Designing an antibody Fv against a bacterial DUF2442 domain-containing protein

Target sequence: MTIDYSIKVTRCEPMPGYKLKVTCSDGATGIFDMSQYVDRGMFRPLKDPQTFDRVRLAFGVPSWPGDIDIAAERVRSDMQII

Starting Fv, with VH and VL each numbered sequentially: VH: QVQLVQSGAEVKKPGSSVKVSCRASGGSINDHIVSWVRQAPGQGLEWMGGILPVFGTIHYAQKFQGRVTITADASTSTAYMELSSLRSEDTAVYYCARQGDYVVKTPGSDDNYFAYWGQGTLVTVSS VL: AIRMTQSPSSVSASVGDRVTITCRASQSVGLVLAWYQQKPGKAPKLLIYSASTLASGVPSRFSGSGSGTDFTLTISSLQPEDFATYYCQQAYDTPWTFGPGTKVDIK

The two are predicted to dock like this:
């Protein structure tokens, strides 16, 4: 499936195990697993579950304290559709 | 219940600036997007910009870029919109609006739709 | 910016009539579309979000449908309190934009 680079996240809910339940602008709903991300680079602060749980959508982009965000296209491309 | 209360009507001259306030009661604005939407007399609705105060993220509509400044003060639960270099076509009712409640396990609480609106502030620009 | 259009610009209808208002976006907005009701002198009120989900407290005679570029708001049986102007709004991409509005007058 080719993901449109203009995709947005429209709903975002943190779940246990470094997962996000998301809905995207094309109506797709899925589970995005960030466990591989929290051990590296800029995402390491998200290892703290209290920090991970502070996710908010900043104009369609999942974002956390500390100028941490993840591209909506990455989320849409990699999520497990439900 | 969240209520948004805006500052009172203003009469301004061309070339001046106006700053409209929007105070939330019954809740905080820190972790919700607050937007400013205006409506000229007899006209439709026009989004000017919005702020997510907790991250300091601000988007402006390109039409207002350079003339509008949107800020927030979390300690007073108040958002502000300042519009400079006023013209007669800026005569409008200015609304603040806050997105619906975020991340309650309720599917209807979306962050991009305006669930709460202030009462509006009439700004009249006349020479 | 994504341009929104609405049709018709106005309609006069009788109590009990079915009223349909359409909204078109200049590019796909997926399901990220809301409908608002505005009465004279009042702030807009959210009716429908995510194209088809009724906001809390909104009567069931209101319904929304559509996806992509074409959306519809339907009032199944018009009531006297439904005299208002109705706006669609995309919240897919900033600047978030509204349609020009549809005025519904009750005969």
């Amino acid at each position: 499936m080719t993901i449109d680079y203009s995709i947005k996240v429209t709903r975002c809910e943190p779940m246990p195990g470094y997962k996000l339940k998301v809905t995207c602008s094309d109506g797709a709903t899925g589970i995005f697993d960030m466990s591989q991300y929290v051990d590296r680079g800029m995402f390491r602060p998200l290892k703290d579950p209290q920090t991970f749980d502070r996710v908010r959508l900043a104009f369609g982009v999942p974002s956390w304290p500390g100028d941490i965000d993840i591209a909506a296209e990455r989320v849409r491309s990699d999520m497990q559709i439900i | 219940q969240v209520q948004l209360v805006q500052s009172g009507a203003e009469v301004k001259k061309p070339g001046s600036s106006v700053k409209v306030s929007c105070r939330a009661s019954g809740g905080s604005i820190n972790d919700h997007i607050v937007s400013w939407v205006r409506q000229a007399p007899g006209q439709g609705l026009e989004w000017m910009g919005g702020i997510l105060p907790v991250f300091g993220t601000i988007h402006y509509a390109q039409k207002f870029q350079g003339r509008v400044t949107i800020t927030a003060d979390a300690s007073t639960s108040t958002a502000y919109m300042e519009l400079s270099s006023l013209r007669s076509e800026d005569t409008a009712v200015y609304y603040c609006a806050r997105q619906g409640d975020y991340v309650v396990k309720t599917p209807g609480s979306d962050d991009n739709y305006f669930a709460y609106w202030g009462q509006g502030t009439l700004v009249t620009v006349s020479s | 910016a994504i341009r929104m259009t609405q049709s018709p610009s106005s309609v006069s209808a009788s109590v009990g009539d079915r009223v349909t208002i359409t909204c078109r976006a200049s590019q796909s907005v997926g399901l990220v579309l809301a409908w608002y009701q505005q009465k004279p002198g009042k702030a807009p009120k959210l009716l429908i979000y995510s194209a088809s989900t009724l906001a809390s407290g909104v009567p069931s005679r209101f319904s929304g449908s559509g996806s992509g570029t074409d959306f519809t708001l339907t009032i199944s049986s018009l009531q006297p309190e439904d005299f208002a102007t109705y706006y669609c709004q995309q919240a897919y991409d900033t600047p978030w934009t509204f349609g020009p509005g549809t005025k519904v007058d009750i005969k």

Every structure and binding outcome here is a prediction from a modeled interface, and none has been measured.

1. Problem: The starting design is the current lead. What comes of VH I33→T + D110→N, given that I33 rests against target F59 and D110 against target R11? Solution: Predicted binding is reduced, and the variant is set aside. The model finds no reliable placement for it. Less hydrophobic surface beside F59, or the loss of a negative charge near R11, could be responsible.

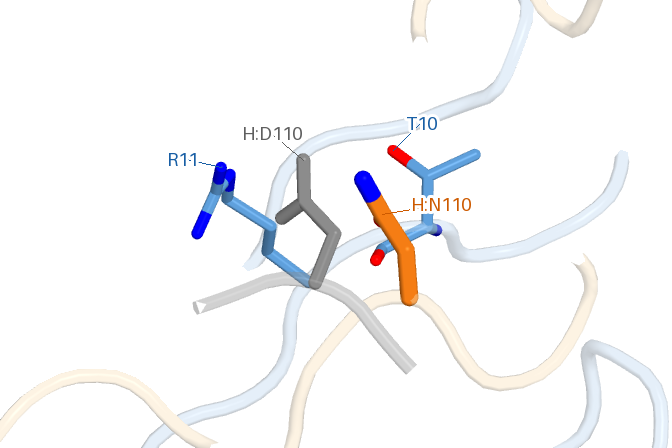
VH D110→N near target T10 and R11; in the close-ups, old side chains are gray, new ones orange and target residues blue. The close-ups each come from a single predicted structure, whose polar contacts are dashed; the discussion ignores those that don't recur across predictions.

2. Problem: VL V29 only grazes target S25, as VL S50 does target R11. How does V29→I + S50→N fare? Solution: Predicted binding is essentially unchanged, so the current lead stays. I29 still just brushes S25, and N50 has no lasting contact. Both positions seem too peripheral for these mild changes to matter.

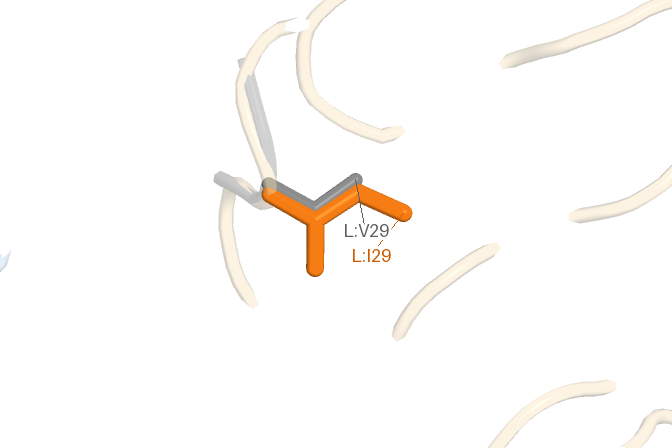
VL V29→I, with no target residue near enough to draw.

3. Problem: What does VH G50→S + P107→F do, when G50 lies at the edge of target F59 and P107 has no regular target contact? Solution: The pair is predicted to diminish binding and is dropped. No dependable pose emerges. Serine may crowd a spot suited to glycine, or replacing the proline may reshape CDR-H3.

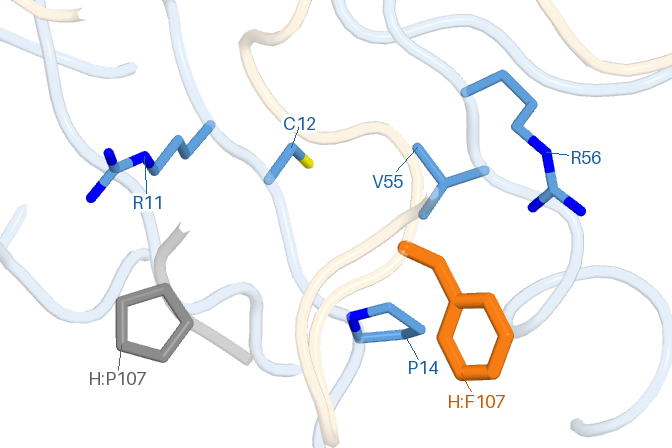
VH P107→F, overlaid on the earlier pose, with target R11, C12, P14, V55 and R56.

4. Problem: VH P107 is largely free of the target, and VH D111 skims target T10. What if both become aromatic, as P107→W + D111→Y? Solution: Predicted binding stays about level, and the current lead is kept. W107 settles against target K21 and V22, while Y111 meets target R11 and L57 and hydrogen-bonds to the C12 backbone. However, VL L31 loses its backbone hydrogen bond with target S25, and VL Y92 leaves target K8. The gains and losses may cancel.

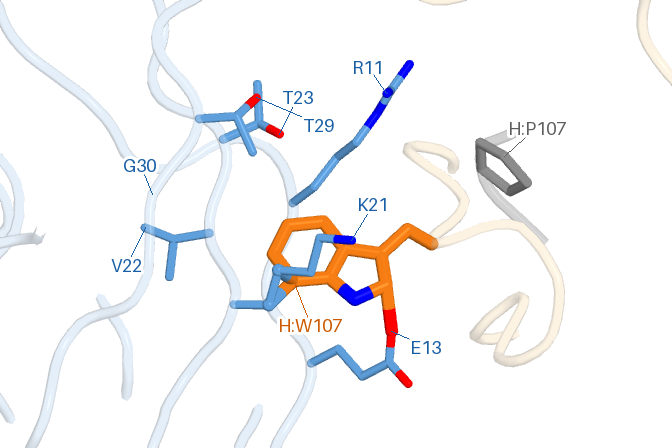
VH P107→W among target residues including R11, E13, K21 and V22.

5. Problem: VH F55 covers target R56, S63, W64 and P65. VH Y102 lies along target V55, R56 and L57 and hydrogen-bonds to the C12 and V55 backbones. What follows from F55→L + Y102→E? Solution: The model sees little difference in binding, so neither change is adopted here. L55 keeps S63, W64 and P65, but E102 makes no stable contact. VH D110 also leaves target R11, and VL V32 leaves target T10. The contacts do not explain why these losses cost so little.

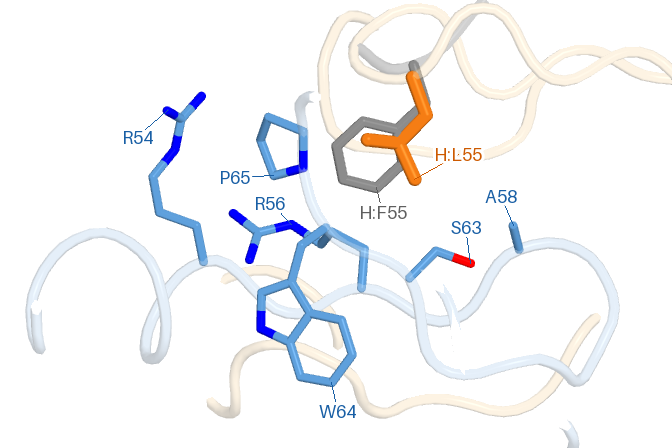
VH F55→L beside target residues including R56, S63, W64 and P65.

6. Problem: How does the Fv respond to VH G50→E + VL T94→P, where G50 barely reaches target F59 and T94 sits against it? Solution: This variant is less likely to bind, by the model, and is discarded. Its pose is uncertain. A charge beside the F59 ring may be unwelcome, or proline may distort CDR-L3.

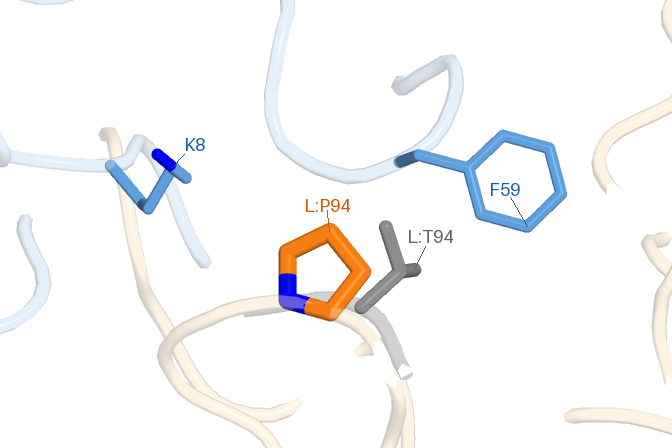
VL T94→P, overlaid on the earlier pose, with target K8 and F59.

7. Problem: VL Y92 hydrogen-bonds to target S6 and rests on S6, K8 and S25, while VL D93 forms a salt bridge with K8. What is the effect of Y92→L + D93→N? Solution: The variant is predicted to bind far more tightly and becomes the current lead. L92 lies against K8, and N93 hydrogen-bonds to it. Elsewhere, VH Y102 loses its bond to target C12, VH D110 its packing on target R11, and VL V32 its contact with target T10. The contacts alone do not account for the gain, though leucine may suit the lysine's hydrocarbon stem while asparagine serves its polar end.

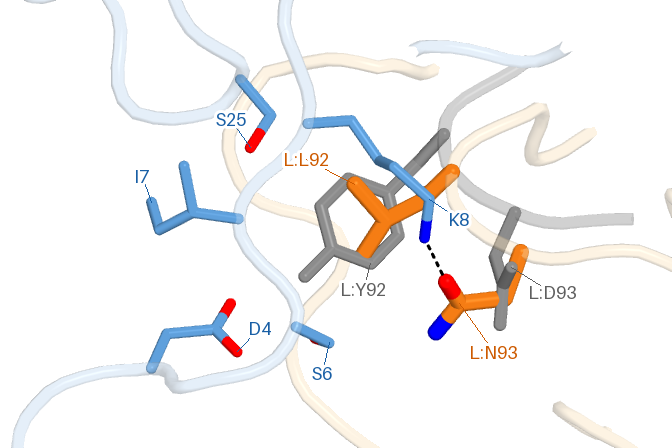
VL Y92→L + D93→N with target D4, S6, I7, K8 and S25.

8. Problem: In the current lead, VH Y102 touches target R11 and VL L92 touches target K8. Where does Y102→H + L92→R take the design? Solution: Predicted binding is sharply reduced, and the lead stands. The Fv shifts, leaving H102 without a steady partner and R92 on target S25. VH D31 loses its salt bridge to target R56, and VH L52 leaves target A58, although new backbone hydrogen bonds form to target R56 and D67. Repulsion between R92 and K8 is one plausible cause.

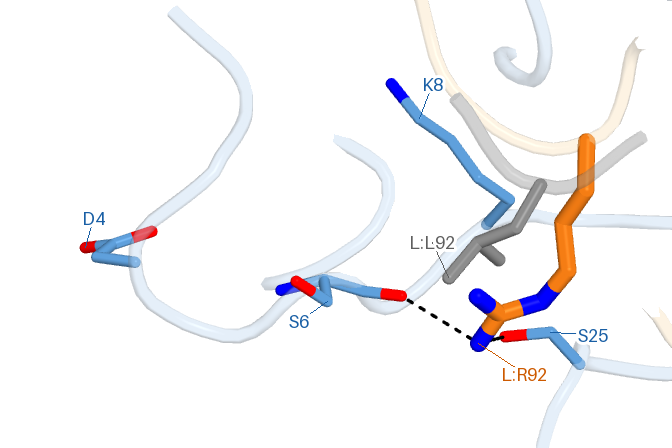
VL L92→R with target D4, S6, K8 and S25.

9. Problem: What happens with VH K105→E + S109→D, given that K105 has no consistent contact and S109 only brushes target C12? Solution: Predicted binding hardly moves, and the changes are not kept. Neither acidic side chain engages the target, which suggests that extra negative charge on CDR-H3 does little without a partner.

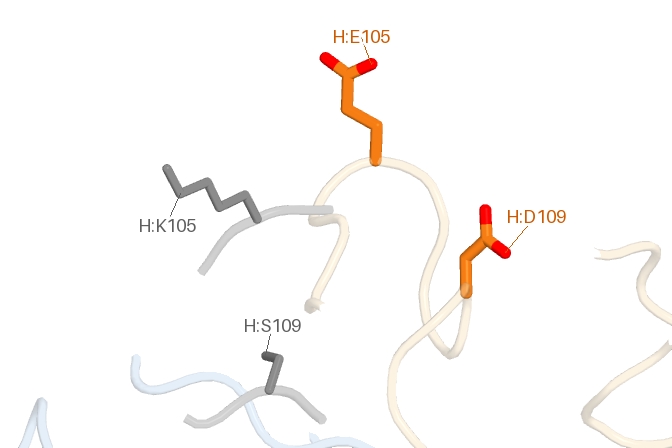
VH K105→E + S109→D, with the earlier binder overlaid on the new pose and no target residue close enough to draw.

10. Problem: Neither VH G100 nor VH D101 keeps in contact with the target. What does G100→L + D101→T bring? Solution: The pair is predicted to boost binding, making this variant the current lead. L100 and T101 have no steady target contacts either, so the effect is probably indirect. Replacing a flexible glycine and removing a charge may favor a useful CDR-H3 shape.

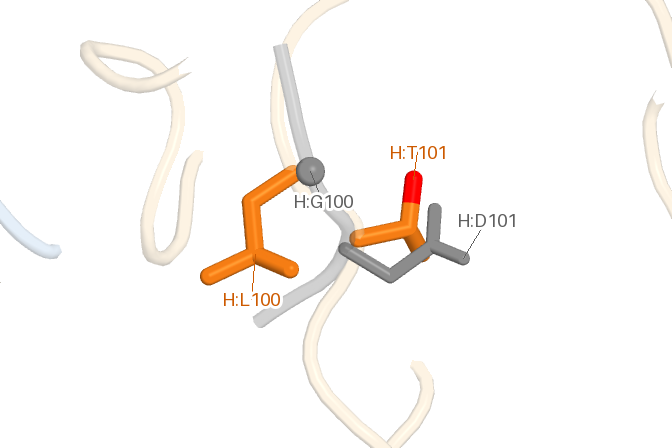
VH G100→L + D101→T, with no target residue within drawing range.

11. Problem: VH L52 rests on target A58, and VH D110 now lies against target R11 and forms a salt bridge with it. How does L52→D + D110→S compare? Solution: It is a much poorer predicted binder and is not retained. The model cannot place it with confidence. Putting a charge against the nonpolar A58 and removing the acidic partner of R11 could each be costly.

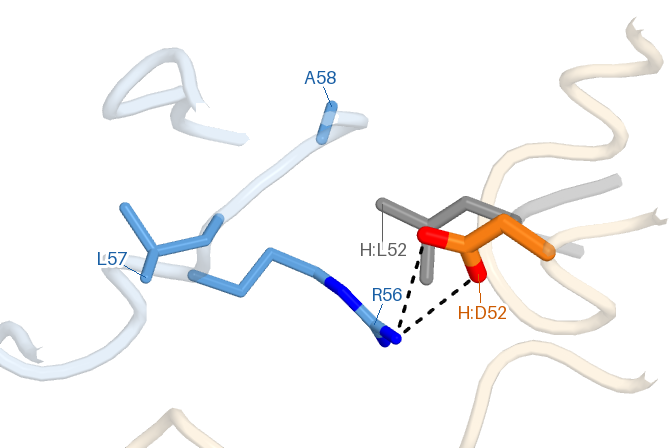
VH L52→D beside target R56, L57 and A58.

12. Problem: What about VH I33→M + D110→E, where I33 contacts target F59 and D110 pairs with target R11? Solution: The variant is predicted to bind much more weakly, so the current lead remains. M33 reaches both target A58 and F59, but E110 loses hold of R11 despite keeping the charge. Side-chain length and shape may matter at either site; the two have only been changed together.

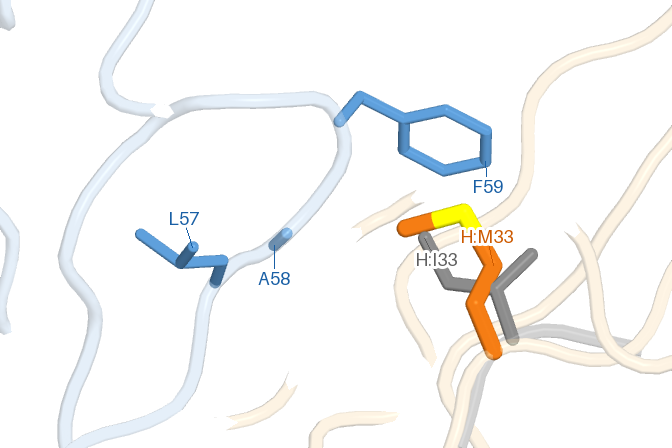
VH I33→M with target L57, A58 and F59.

13. Problem: VL L92 leans on target K8, and VL T94 on target F59. What results from L92→A + T94→M? Solution: By the model, this variant is far less likely to bind, and it is dropped. The pose moves, with A92 on target S25 and M94 still on F59. CDR-H3 gains contacts with target R11, C12 and F59, but VL L31 and N93 lose their hydrogen bonds to target S25 and K8. Alanine may be too short to hold K8, or methionine may push the Fv out of position.

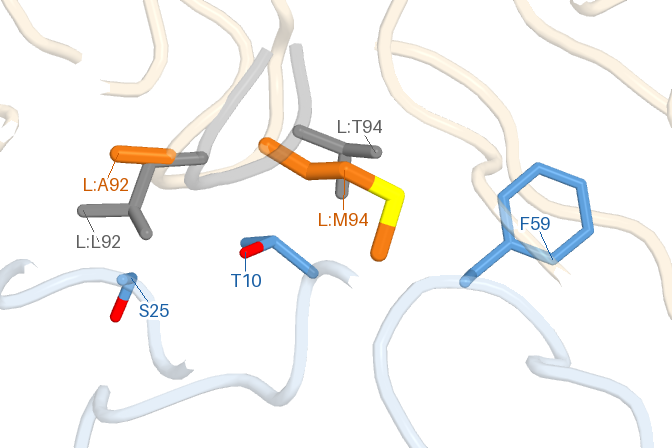
VL L92→A + T94→M with target T10, S25 and F59, the earlier binder overlaid on the new pose.

14. Problem: With VH G50 grazing target F59 and VH P107 grazing target P14, what does G50→F + P107→M do? Solution: It is predicted to diminish binding greatly, and the current lead is unchanged. No credible pose is found. Serine, glutamate and phenylalanine at position 50 have all accompanied this result, hinting that there is no room for a side chain, though none was tested alone.

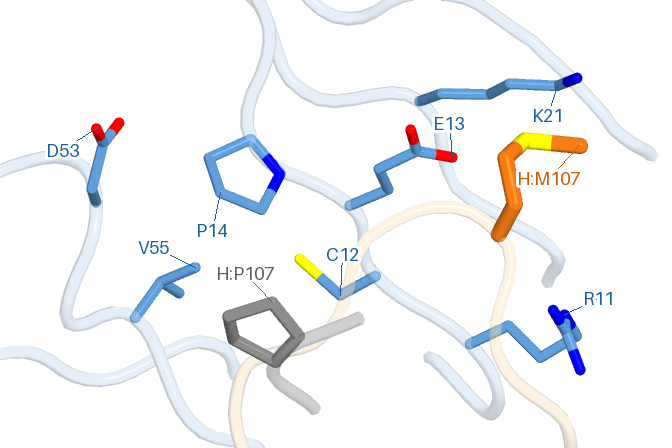
VH P107→M, overlaid on the earlier pose, near target residues including C12, E13 and P14.

15. Problem: VH H59 sits against target F59, and VL V32 against target S25. How does H59→Y + V32→N turn out? Solution: Predicted binding is greatly reduced, and the variant is left behind. Its placement is unreliable, so there are no new contacts to interpret. Tyrosine may fit poorly beside F59, or asparagine may be a poor substitute for the compact, nonpolar valine.

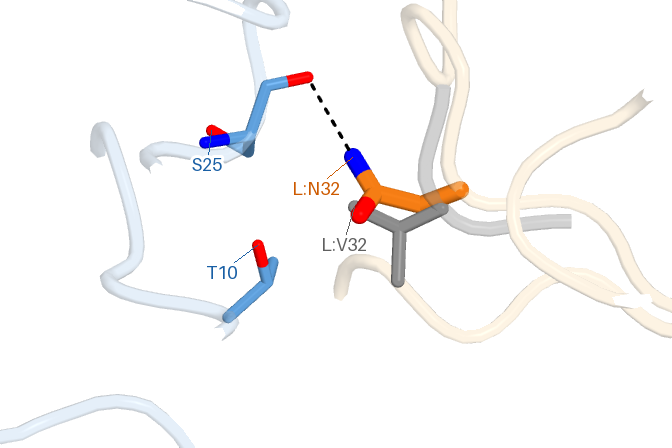
VL V32→N with target T10 and S25.

16. Problem: VH F55 spans target R56, S63, W64 and P65, whereas VH K105 has no settled contact. What comes of F55→L + K105→Y? Solution: Predicted binding is improved, and this variant takes over as the current lead. L55 retains S63, W64 and P65, and VH V54 picks up target R56. Y105 lies against target R11 and E13, hydrogen-bonds to R11 and pairs backbone to backbone with target C12. The backbones of VH L100 and T101 also bond to R11. These contacts suggest that tyrosine helps seat CDR-H3 along the target strand, though its share cannot be separated from that of L55.

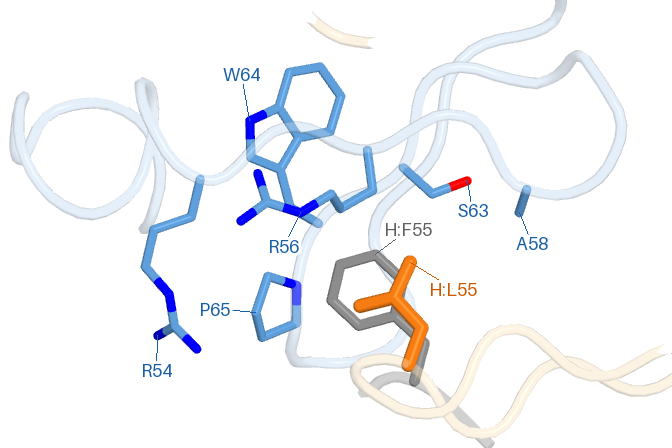
VH F55→L next to target residues including R56, S63, W64 and P65.

17. Problem: What is the effect of VH H59→M + VL V32→H, with H59 on target F59 and V32 on target S25? Solution: The variant is predicted to bind far more weakly and is not carried forward. The Fv moves: M59 stays on F59, while H32 touches target T10. VH P107 gains target E13 and VL L92 gains S25, but VH D31 loses its packing on target R56, and VH L100 and T101 lose their bonds to target R11. One or both original side chains may help set the Fv's orientation.

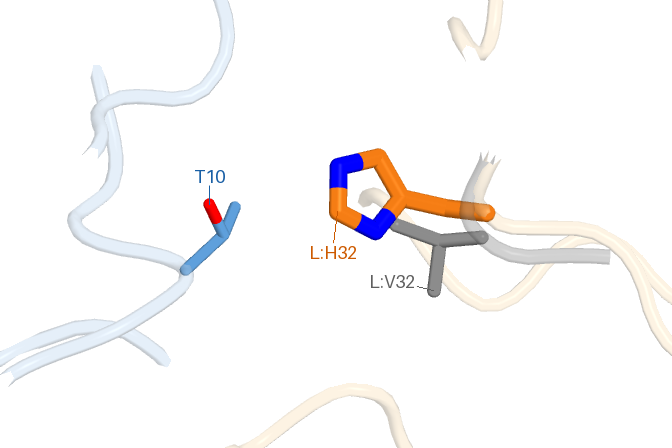
VL V32→H with target T10, the earlier binder overlaid on the new pose.

18. Problem: VH L52 contacts target A58, while VL L92 lies on target K8 and bonds to it through the backbone. How does VH L52→I + VL L92→R fare? Solution: It is a far poorer predicted binder, so the current lead holds. The model settles on no trustworthy pose. As in variant 8, arginine may be repelled by K8, although isoleucine's different branching could also disturb the fit at A58.

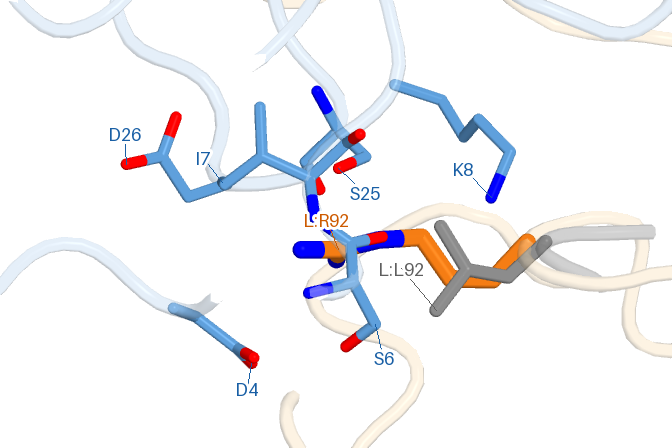
VL L92→R, overlaid on the earlier pose, with target residues including S6, K8, S25 and D26.

The best design is variant 16, which carries VH F55→L + G100→L + D101→T + K105→Y and VL Y92→L + D93→N. It has a confidently modeled interface and is predicted to bind far more tightly than the starting Fv.

Final sequence: VH: QVQLVQSGAEVKKPGSSVKVSCRASGGSINDHIVSWVRQAPGQGLEWMGGILPVLGTIHYAQKFQGRVTITADASTSTAYMELSSLRSEDTAVYYCARQLTYVVYTPGSDDNYFAYWGQGTLVTVSS VL: AIRMTQSPSSVSASVGDRVTITCRASQSVGLVLAWYQQKPGKAPKLLIYSASTLASGVPSRFSGSGSGTDFTLTISSLQPEDFATYYCQQALNTPWTFGPGTKVDIK

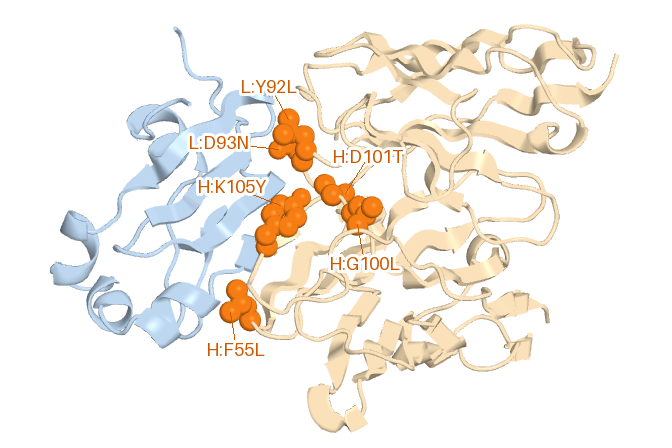
The whole final complex, with the target pale blue, the binder pale orange and side chains that differ from the start as orange spheres.

The predictions favor a CDR-H3 that runs along target T10 to P14, held by backbone hydrogen bonds from VH L100, T101, V103 and Y105. Uncharged side chains suit this stretch: VH Y105 covers target R11 and E13, VH Y102 reaches target K8 to T10 and L57, F59 and G60, and VH V104 meets target C12 and V55 to L57.

Target F59 is surrounded by VH I33, T57 and H59 and VL T94 and W96, with glycine best left at VH 50. Leucines at VH 52 and 55 suit target A58 and the S63 to P65 patch, while acidic VH D31 pairs with target R56. At target K8, the model prefers nonpolar VL L92 with neutral, hydrogen-bonding VL N93. VL L31 and the small V32 hold target S25.

The predictions argue against arginine or alanine at VL 92, larger or polar replacements for VL V32, and changes to VH L52 or the residues around target F59. Replacing VH D110 also accompanied weaker predicted binding each time, although it is not among the final contacts. Because every variant made two changes, these preferences rest on pairs and remain inferences for any single position.